Biochemist: How does a small helical binder grip a surface that mixes greasy side chains with charges of both signs? Our target is a YbjN domain-containing protein from Haliscomenobacter.

Target: MENTQNPSHPADVQYNKVVEMVHCYAESVGLDRHTVYNAEKLYWTWTKGSATIQIVIHKLNYDNGTRRDFIRIFAPIMDVPATNQLLGFYRRLLELNDEKFGIKFTLLPNANKVWATFERDIKGIDFNELSTFISDFEHWADTMDDQLKGQFPNLN

Starting binder: ESREAKNKRLSQKIIDGTVDDDEYFEFLVSVLKDYSDEDVEKILEKIKDKELKEKLTKFWKNVRKIRERARKSKKGGGKKQ

Predicted starting complex, target first:
């Protein structure tokens, strides 16, 4: 009798390796994988200084039968400030997007809040690459809220 | 197969240069979870394949760097305003 179970998609090999690599990164920085990973919703969250880091791996299926999986790292940075210099604030975010590699600043839908994001195809990624862009993202997410808040404080 | 037996088998295959890609990945995971610094460095010294040795040495340097940064951040972390 032939086994009728559907085989795993070939991309699941790399997907599962990247999941384990994120777990290993978290453990390398002293976090507990069971605390930071939500196995039902398939995401990680933890803090680095002032930043709350969130990581997810999106499985994207295309019409031609290919699958591309993307890791997304994101963190809320700050509320859009109550300032009379909003054009300058938005210009500064665009300048930071040019200056900083491995992070971009956005306004996500339905929120008046600045988010930092980073997205990458996971094909062929290894632990050194993964750890580098998580570590770099964490650094900028942690340091940029203070810098931006100092430059654009809320008006009373 | 016990975790200790798997680790011994994988480390010997690393030393001999006979790992496939999945075994290589399993070894990296085992290093991060199960090995002392001393034990990792002993294995690295024994690796016969020069390219594999360079790759794993680079990996290990990065792991130690990550762990050191995490340790310093906990001890010397400044207060956030």
């Amino acid at each position: 009798m032939e086994n009728t179970q559907n085989p795993s998609h070939p991309a699941d090999v790399q997907y599962n390796k990247v999941v384990e690599m994120v777990h290993c990164y978290a453990e390398s920085v002293g976090l507990d994988r069971h605390t930071v990973y939500n196995a039902e919703k398939l995401y990680w969250t933890w803090t680095k200084g002032s930043a709350t880091i969130q990581i997810v791996i999106h499985k994207l299926n295309y019409d031609n039968g290919t699958r591309r999986d993307f890791i997304r790292i994101f963190a809320p940075i700050m509320d859009v400030p109550a300032t009379n210099q909003l054009l300058g604030f938005y210009r500064r975010l665009l300048e930071l997007n040019d200056e900083k590699f491995g992070i971009k600043f956005t306004l996500l839908p339905n929120a008046n809040k600045v988010w930092a994001t980073f997205e990458r195809d996971i094909k062929g990624i290894d632990f050194n690459e993964l750890s580098t862009f998580i570590s770099d993202f964490e650094h900028w997410a942690d340091t940029m809220d203070d810098q931006l808040k100092g430059q654009f404080p809320n008006l009373n | 197969e016990s975790r200790e037996a798997k680790n011994k088998r994988l480390s010997q295959k690393i030393i001999d240069g006979t790992v496939d890609d999945d075994e290589y990945f399993e070894f990296l995971v085992s290093v991060l979870k199960d090995y002392s610094d001393e034990d990792v460095e002993k294995i690295l010294e024994k690796i016969k394949d020069k390219e594999l040795k360079e790759k794993l040495t680079k990996f290990w340097k990065n792991v130690r760097k990550i762990r050191e940064r995490a340790r310093k951040s906990k001890k010397g972390g400044g207060k956030k305003q």

Structural biologist: It must cover the nonpolar parts while giving polar groups partners, here using its helices 2 and 4. All structures and binding outcomes we discuss come from prediction, not measurement. Each mutant changes the binder and is compared with the template, the best design so far.

Biochemist: Would Ala70Val mature affinity?

Structural biologist: No, predicted affinity erodes. Ala70 in helix 4 rests against target Val29, and the mutant cannot be placed reliably. A branched side chain may crowd that contact.

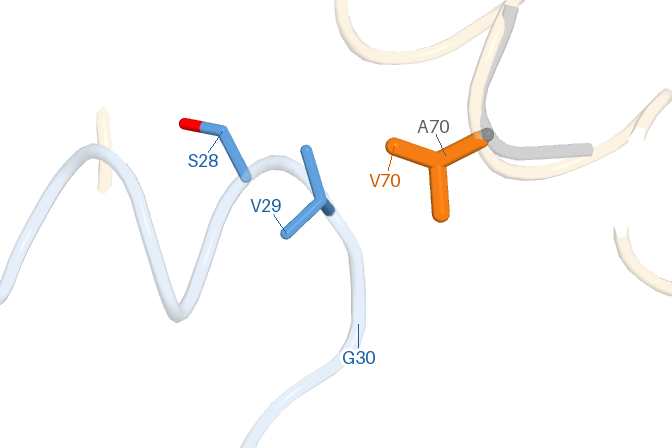
Ala70Val overlaid on the template's pose near target Val29, with the old side chain gray, the new orange and target residues blue. Only one of the repeated predictions is pictured each time, with dashes for its possible hydrogen bonds; the description keeps to bonds found in a majority of the models.

Biochemist: Does Asn62Asp outperform the template?

Structural biologist: No, it underperforms in the model, with no dependable pose. Asn62 in helix 4 hydrogen-bonds to target Asn128 and Ser131. Aspartate keeps the shape but adds charge and loses the amide donor, which may matter.

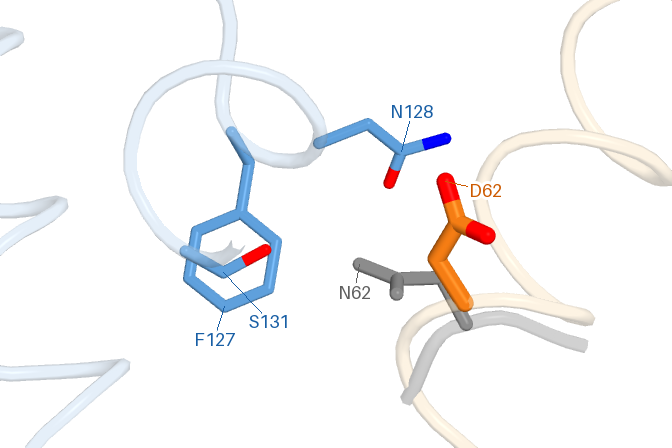
Asn62Asp overlaid on the template's pose near target Asn128 and Ser131.

Biochemist: Would I regret ordering Asp22Trp+Gln81Arg?

Structural biologist: Probably; predicted binding worsens and the placement is uncertain. Tryptophan cannot reproduce the salt bridge from Asp22 in helix 2 to target Lys17. Terminal Gln81 has no stable contact, so I suspect position 22.

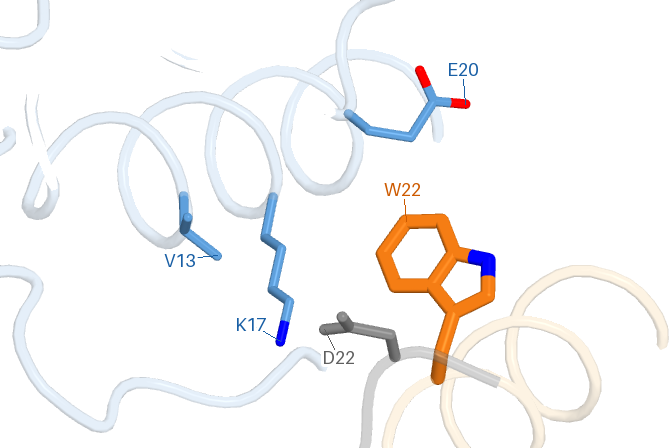
Asp22Trp near target Val13, Lys17 and Glu20.

Biochemist: Does Lys33Arg+Lys58Arg mature affinity?

Structural biologist: Yes, predicted affinity matures, and this becomes the template. In helix 2, Lys33 sat near the like charge of target Arg33. Arginine does too, but adds a salt bridge to target Glu27, plausibly the source of the gain. Either residue at 58, in helix 4, only grazes target Asn128.

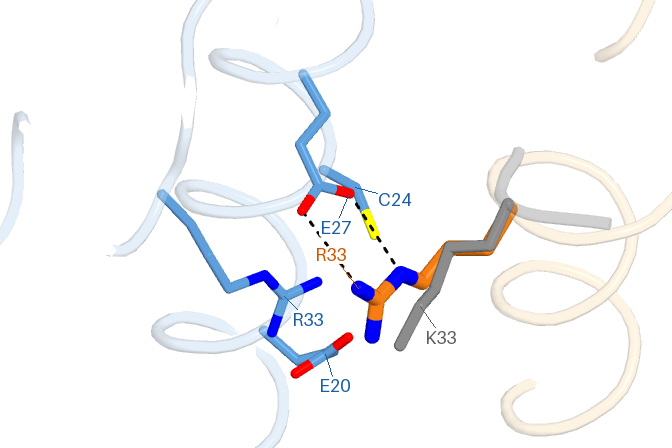
Lys33Arg near target Glu27 and Arg33.

Biochemist: Does Arg33Ser beat that template?

Structural biologist: No, it is predicted to fall far behind, with no reliable pose. Serine removes the repulsion from target Arg33 but also the bridge to target Glu27, which apparently matters more.

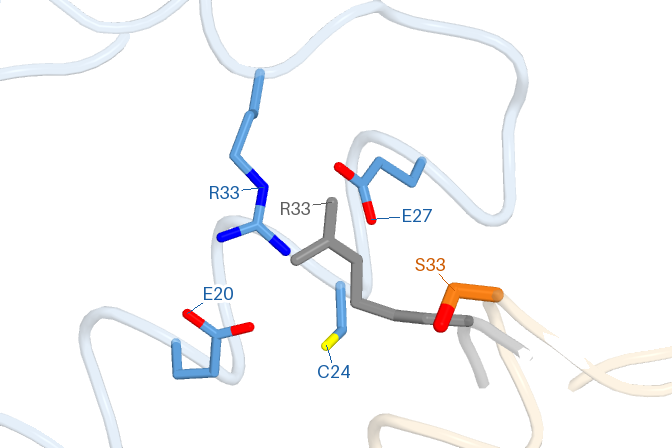
Arg33Ser near target Glu27 and Arg33.

Biochemist: Is Arg58Lys+Asn62Glu an order I'd regret?

Structural biologist: Probably; modelled binding is much worse and the pose unresolved. Arg58 contributed little contact, while glutamate replaces the amide bonded to target Asn128 and Ser131. That echoes Asn62Asp, though the changes aren't separated here.

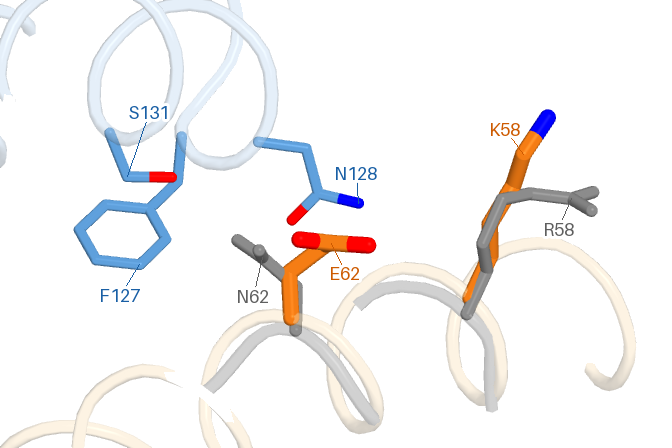
Arg58Lys+Asn62Glu overlaid on the template's pose near target Asn128 and Ser131.

Biochemist: Is Asp22Ser an affinity-maturing change?

Structural biologist: No, computed affinity erodes sharply, and no convincing complex emerges. Short, neutral serine cannot form the salt bridge to target Lys17, suggesting that this charge pair anchors helix 2.

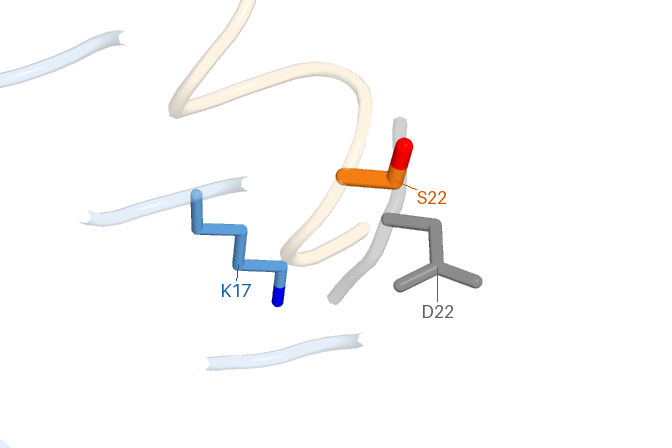
Asp22Ser near target Lys17.

Biochemist: Does Asn62Gly+Ile66Leu outperform the template?

Structural biologist: No, it is predicted to do far worse, without a settled pose. Glycine deletes Asn62's hydrogen-bonding group and tends to loosen helices. Leucine reshapes the helix 4 side chain lying against target Tyr25, Ser28 and Phe127. Either could be responsible.

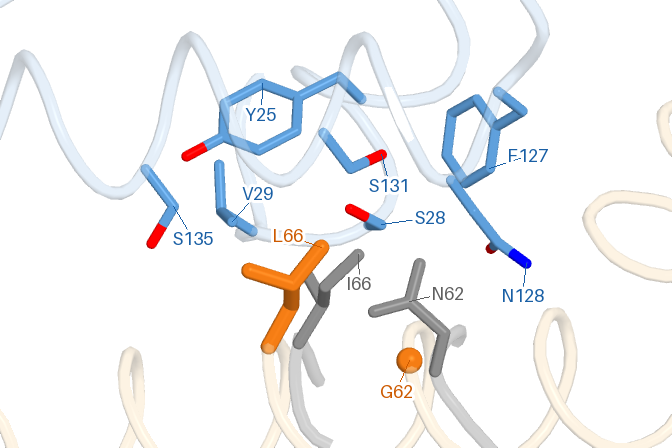
Asn62Gly+Ile66Leu near target Tyr25, Ser28, Phe127, Asn128 and Ser131.

Biochemist: Would I regret Asp22Glu?

Structural biologist: No, predicted binding improves, so it joins the template. Both acids form a salt bridge with target Lys17. Glutamate's longer reach or greater helix preference may help.

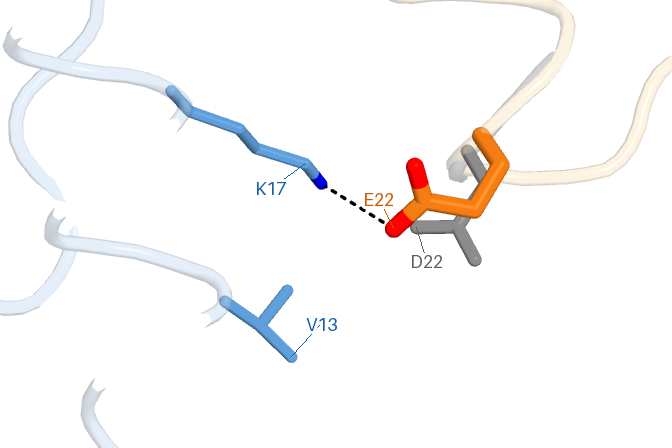
Asp22Glu near target Val13 and Lys17.

Biochemist: Would Asn62Leu+Ile66Val count as maturation?

Structural biologist: No, predicted affinity drops steeply and the placement is unreliable. Leucine's side chain cannot hydrogen-bond to target Asn128 or Ser131, and valine offers less surface than Ile66 laid against target Ser28 and Phe127. Both could cost something.

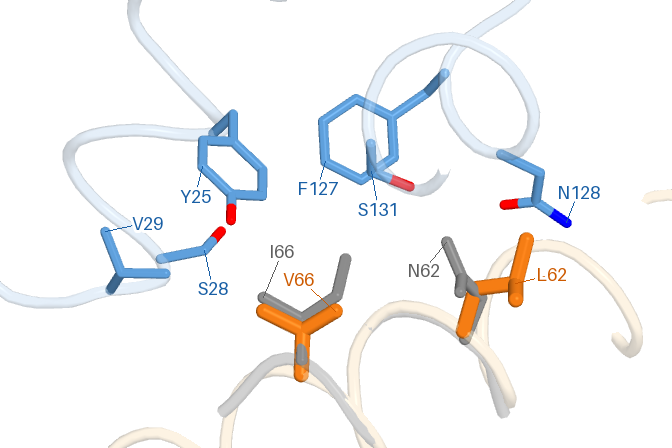
Asn62Leu+Ile66Val overlaid on the template's pose near target Ser28, Phe127, Asn128 and Ser131.

Biochemist: Does Leu32Ile+Phe59Arg surpass the template?

Structural biologist: No, it trails badly in the prediction, with no trustworthy pose. Leu32 in helix 2 touches target Cys24 and Phe127, and Phe59 in helix 4 meets that same ring. Altered branching or the new charge could spoil this nonpolar cluster.

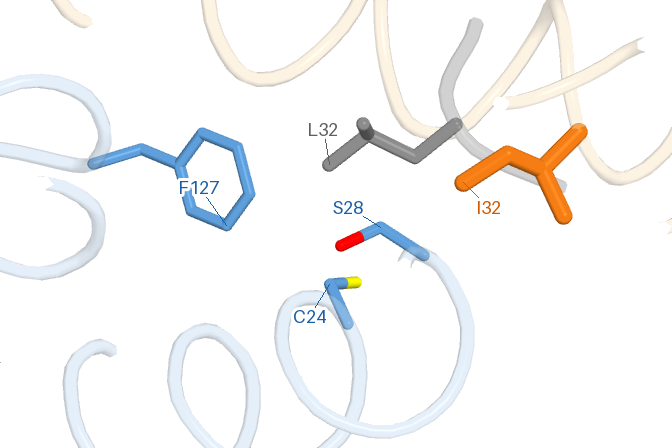
Leu32Ile near target Cys24, Ser28 and Phe127.

Biochemist: Would I be sorry I ordered Ile66Phe+Arg67Lys?

Structural biologist: Probably; expect much worse binding, with the pose in doubt. A ring may be too bulky where Ile66 fits against target Ser28 and Phe127. Neighboring Arg67 only brushes target Ser28, but I can't exclude its replacement as a cause.

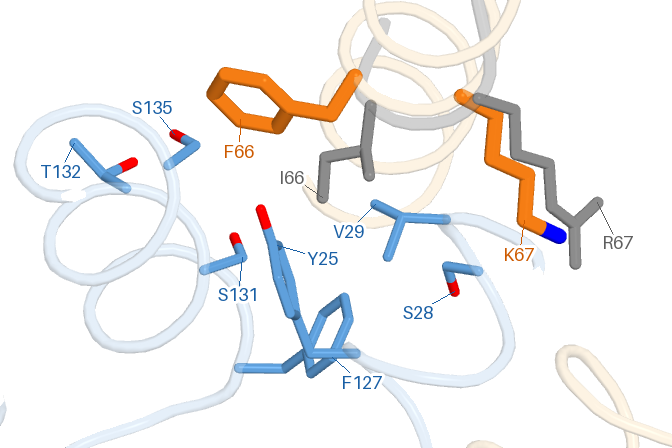
Ile66Phe+Arg67Lys overlaid on the template's pose near target Ser28 and Phe127.

Biochemist: Does Leu28Gln+Arg58Lys mature affinity?

Structural biologist: Yes, in the model it does, and both changes carry forward. Position 28 in helix 2 has no lasting target contact either way. Where Arg58 grazed target Asn128, Lys58 makes a hydrogen bond involving backbone, and binder Arg33 now also leans on target Cys24. Neither change can take sole credit.

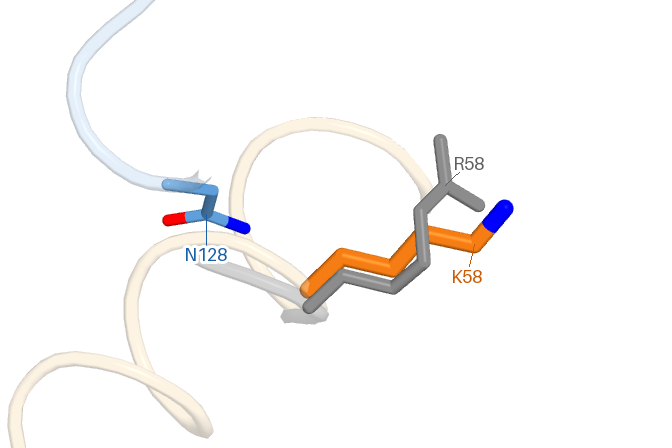
Arg58Lys near target Asn128.

Biochemist: Does Phe59Met+Arg67Lys outperform the new template?

Structural biologist: No, it underperforms severely in the prediction, lacking a clear pose. Flexible methionine may poorly replace Phe59's ring against target Phe127. But Arg67Lys, beside target Ser28, is again present and could contribute.

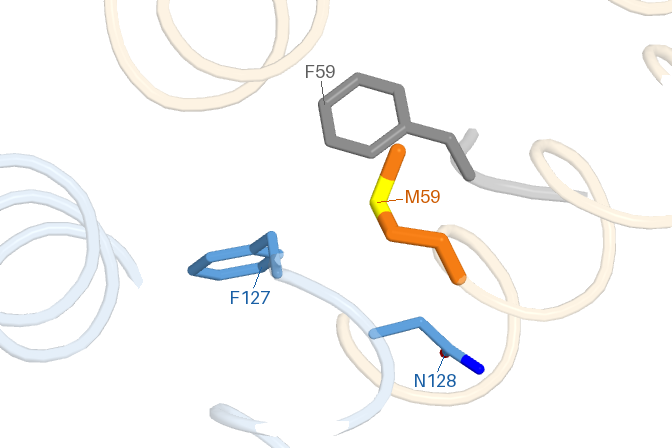
Phe59Met near target Phe127 and Asn128.

Biochemist: Would I regret ordering Asn62Arg?

Structural biologist: Probably; predicted binding is far worse. Arginine touches target Asn128 and hydrogen-bonds to target Ser131 and Ser135, but asparagine's hydrogen bond to Asn128 is gone and the binder shifts. Accommodating the long side chain may cost more than its new bonds repay.

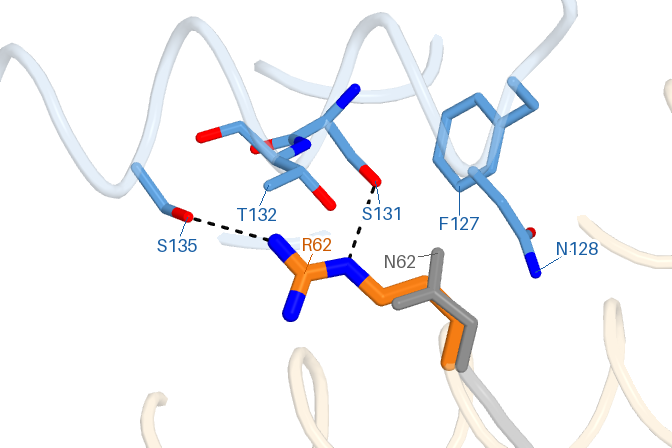
Asn62Arg near target Asn128, Ser131 and Ser135.

Biochemist: Would Glu26Ala+Tyr35Phe be affinity-maturing?

Structural biologist: Yes, computed affinity rises, making this the template. Neither position 26 in helix 2 nor 35 in a loop holds a target contact before or after, so contacts don't explain the gain.

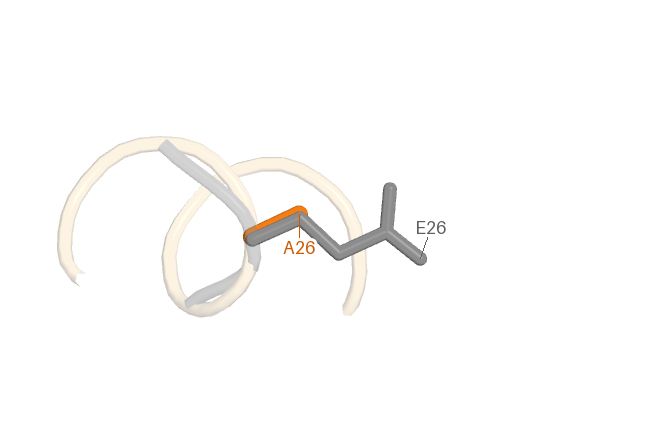
Glu26Ala, with no target residue close enough to draw.

Biochemist: Does Phe25His+Ala70Lys do better than the template?

Structural biologist: No, the prediction is far poorer and the pose uncertain. Phe25 in helix 2 lies across target Lys17, Glu20 and Met21, and histidine is smaller and more polar. Lysine brings bulk and charge where Ala70 meets target Val29. Either might hurt.

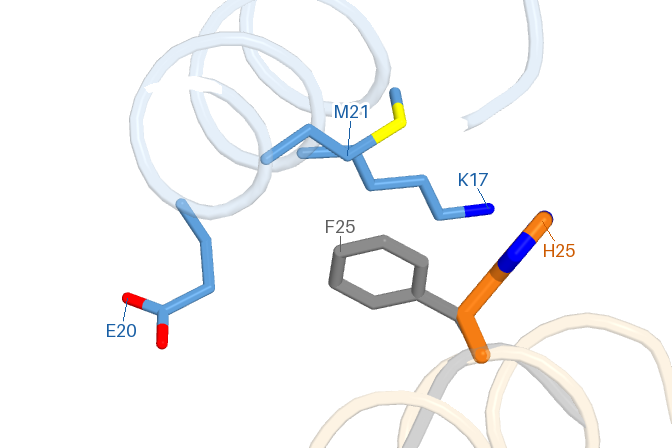
Phe25His overlaid on the template's pose near target Lys17, Glu20 and Met21.

Biochemist: Is Val29Phe+Arg33Ser something I'd regret?

Structural biologist: Probably; predicted binding is much weaker, with no secure placement. Binder Val29 in helix 2 touches target Glu20, where a ring might crowd. But serine forfeits arginine's bridge to target Glu27 and its packing against target Cys24 and Arg33. It was already damaging alone, so phenylalanine's effect is unclear.

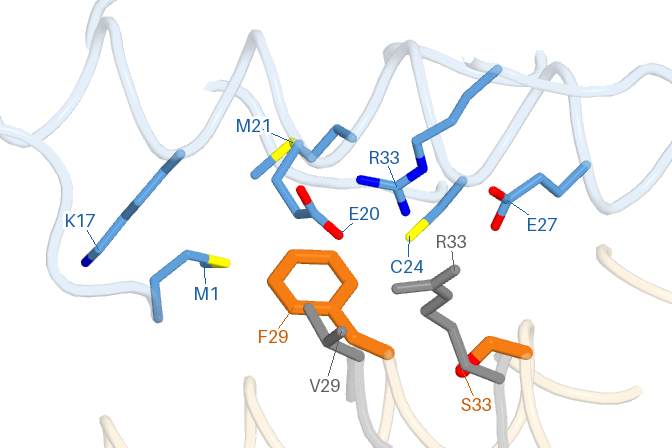
Val29Phe+Arg33Ser near target Glu20, Cys24, Glu27 and Arg33.

Biochemist: Which design comes out best?

Structural biologist: The one carrying Asp22Glu+Glu26Ala+Leu28Gln+Lys33Arg+Tyr35Phe, with position 58 back at lysine. It is predicted to bind far better than the start, with a confidently modelled interface.

Final binder: ESREAKNKRLSQKIIDGTVDDEEYFAFQVSVLRDFSDEDVEKILEKIKDKELKEKLTKFWKNVRKIRERARKSKKGGGKKQ

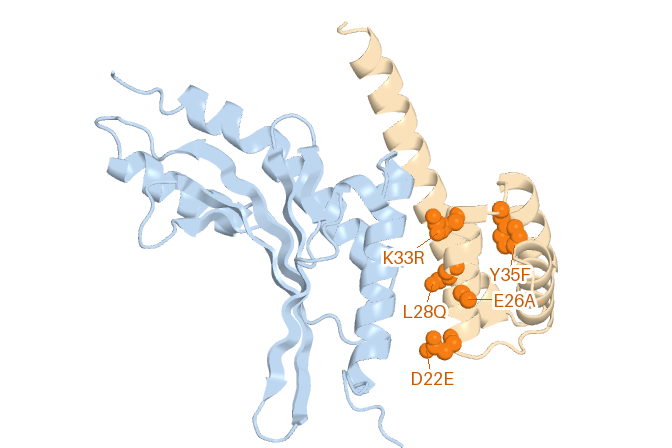
The final complex, with the target pale blue, the binder pale orange and side chains differing from the start as orange spheres.

Biochemist: What does this target want from a binder?

Structural biologist: The predictions favor a nonpolar center with well-matched polar partners around it. Binder Leu32, Phe59, Val63 and Ile66 gather around target Phe127. Phe25 covers target Met21 and its neighbors, binder Val29 meets target Glu20, and small Ala70 suits target Val29. Most of these were changed only in pairs, so their individual requirements are less certain.

The polar preferences are clearer: an acid at 22, preferably glutamate, for target Lys17; arginine at 33 for target Glu27; and asparagine at 62 for target Asn128 and Ser131, with Lys58 alongside. The predictions argue against removing either salt bridge, replacing Asn62, enlarging Ala70 or putting charge beside target Phe127.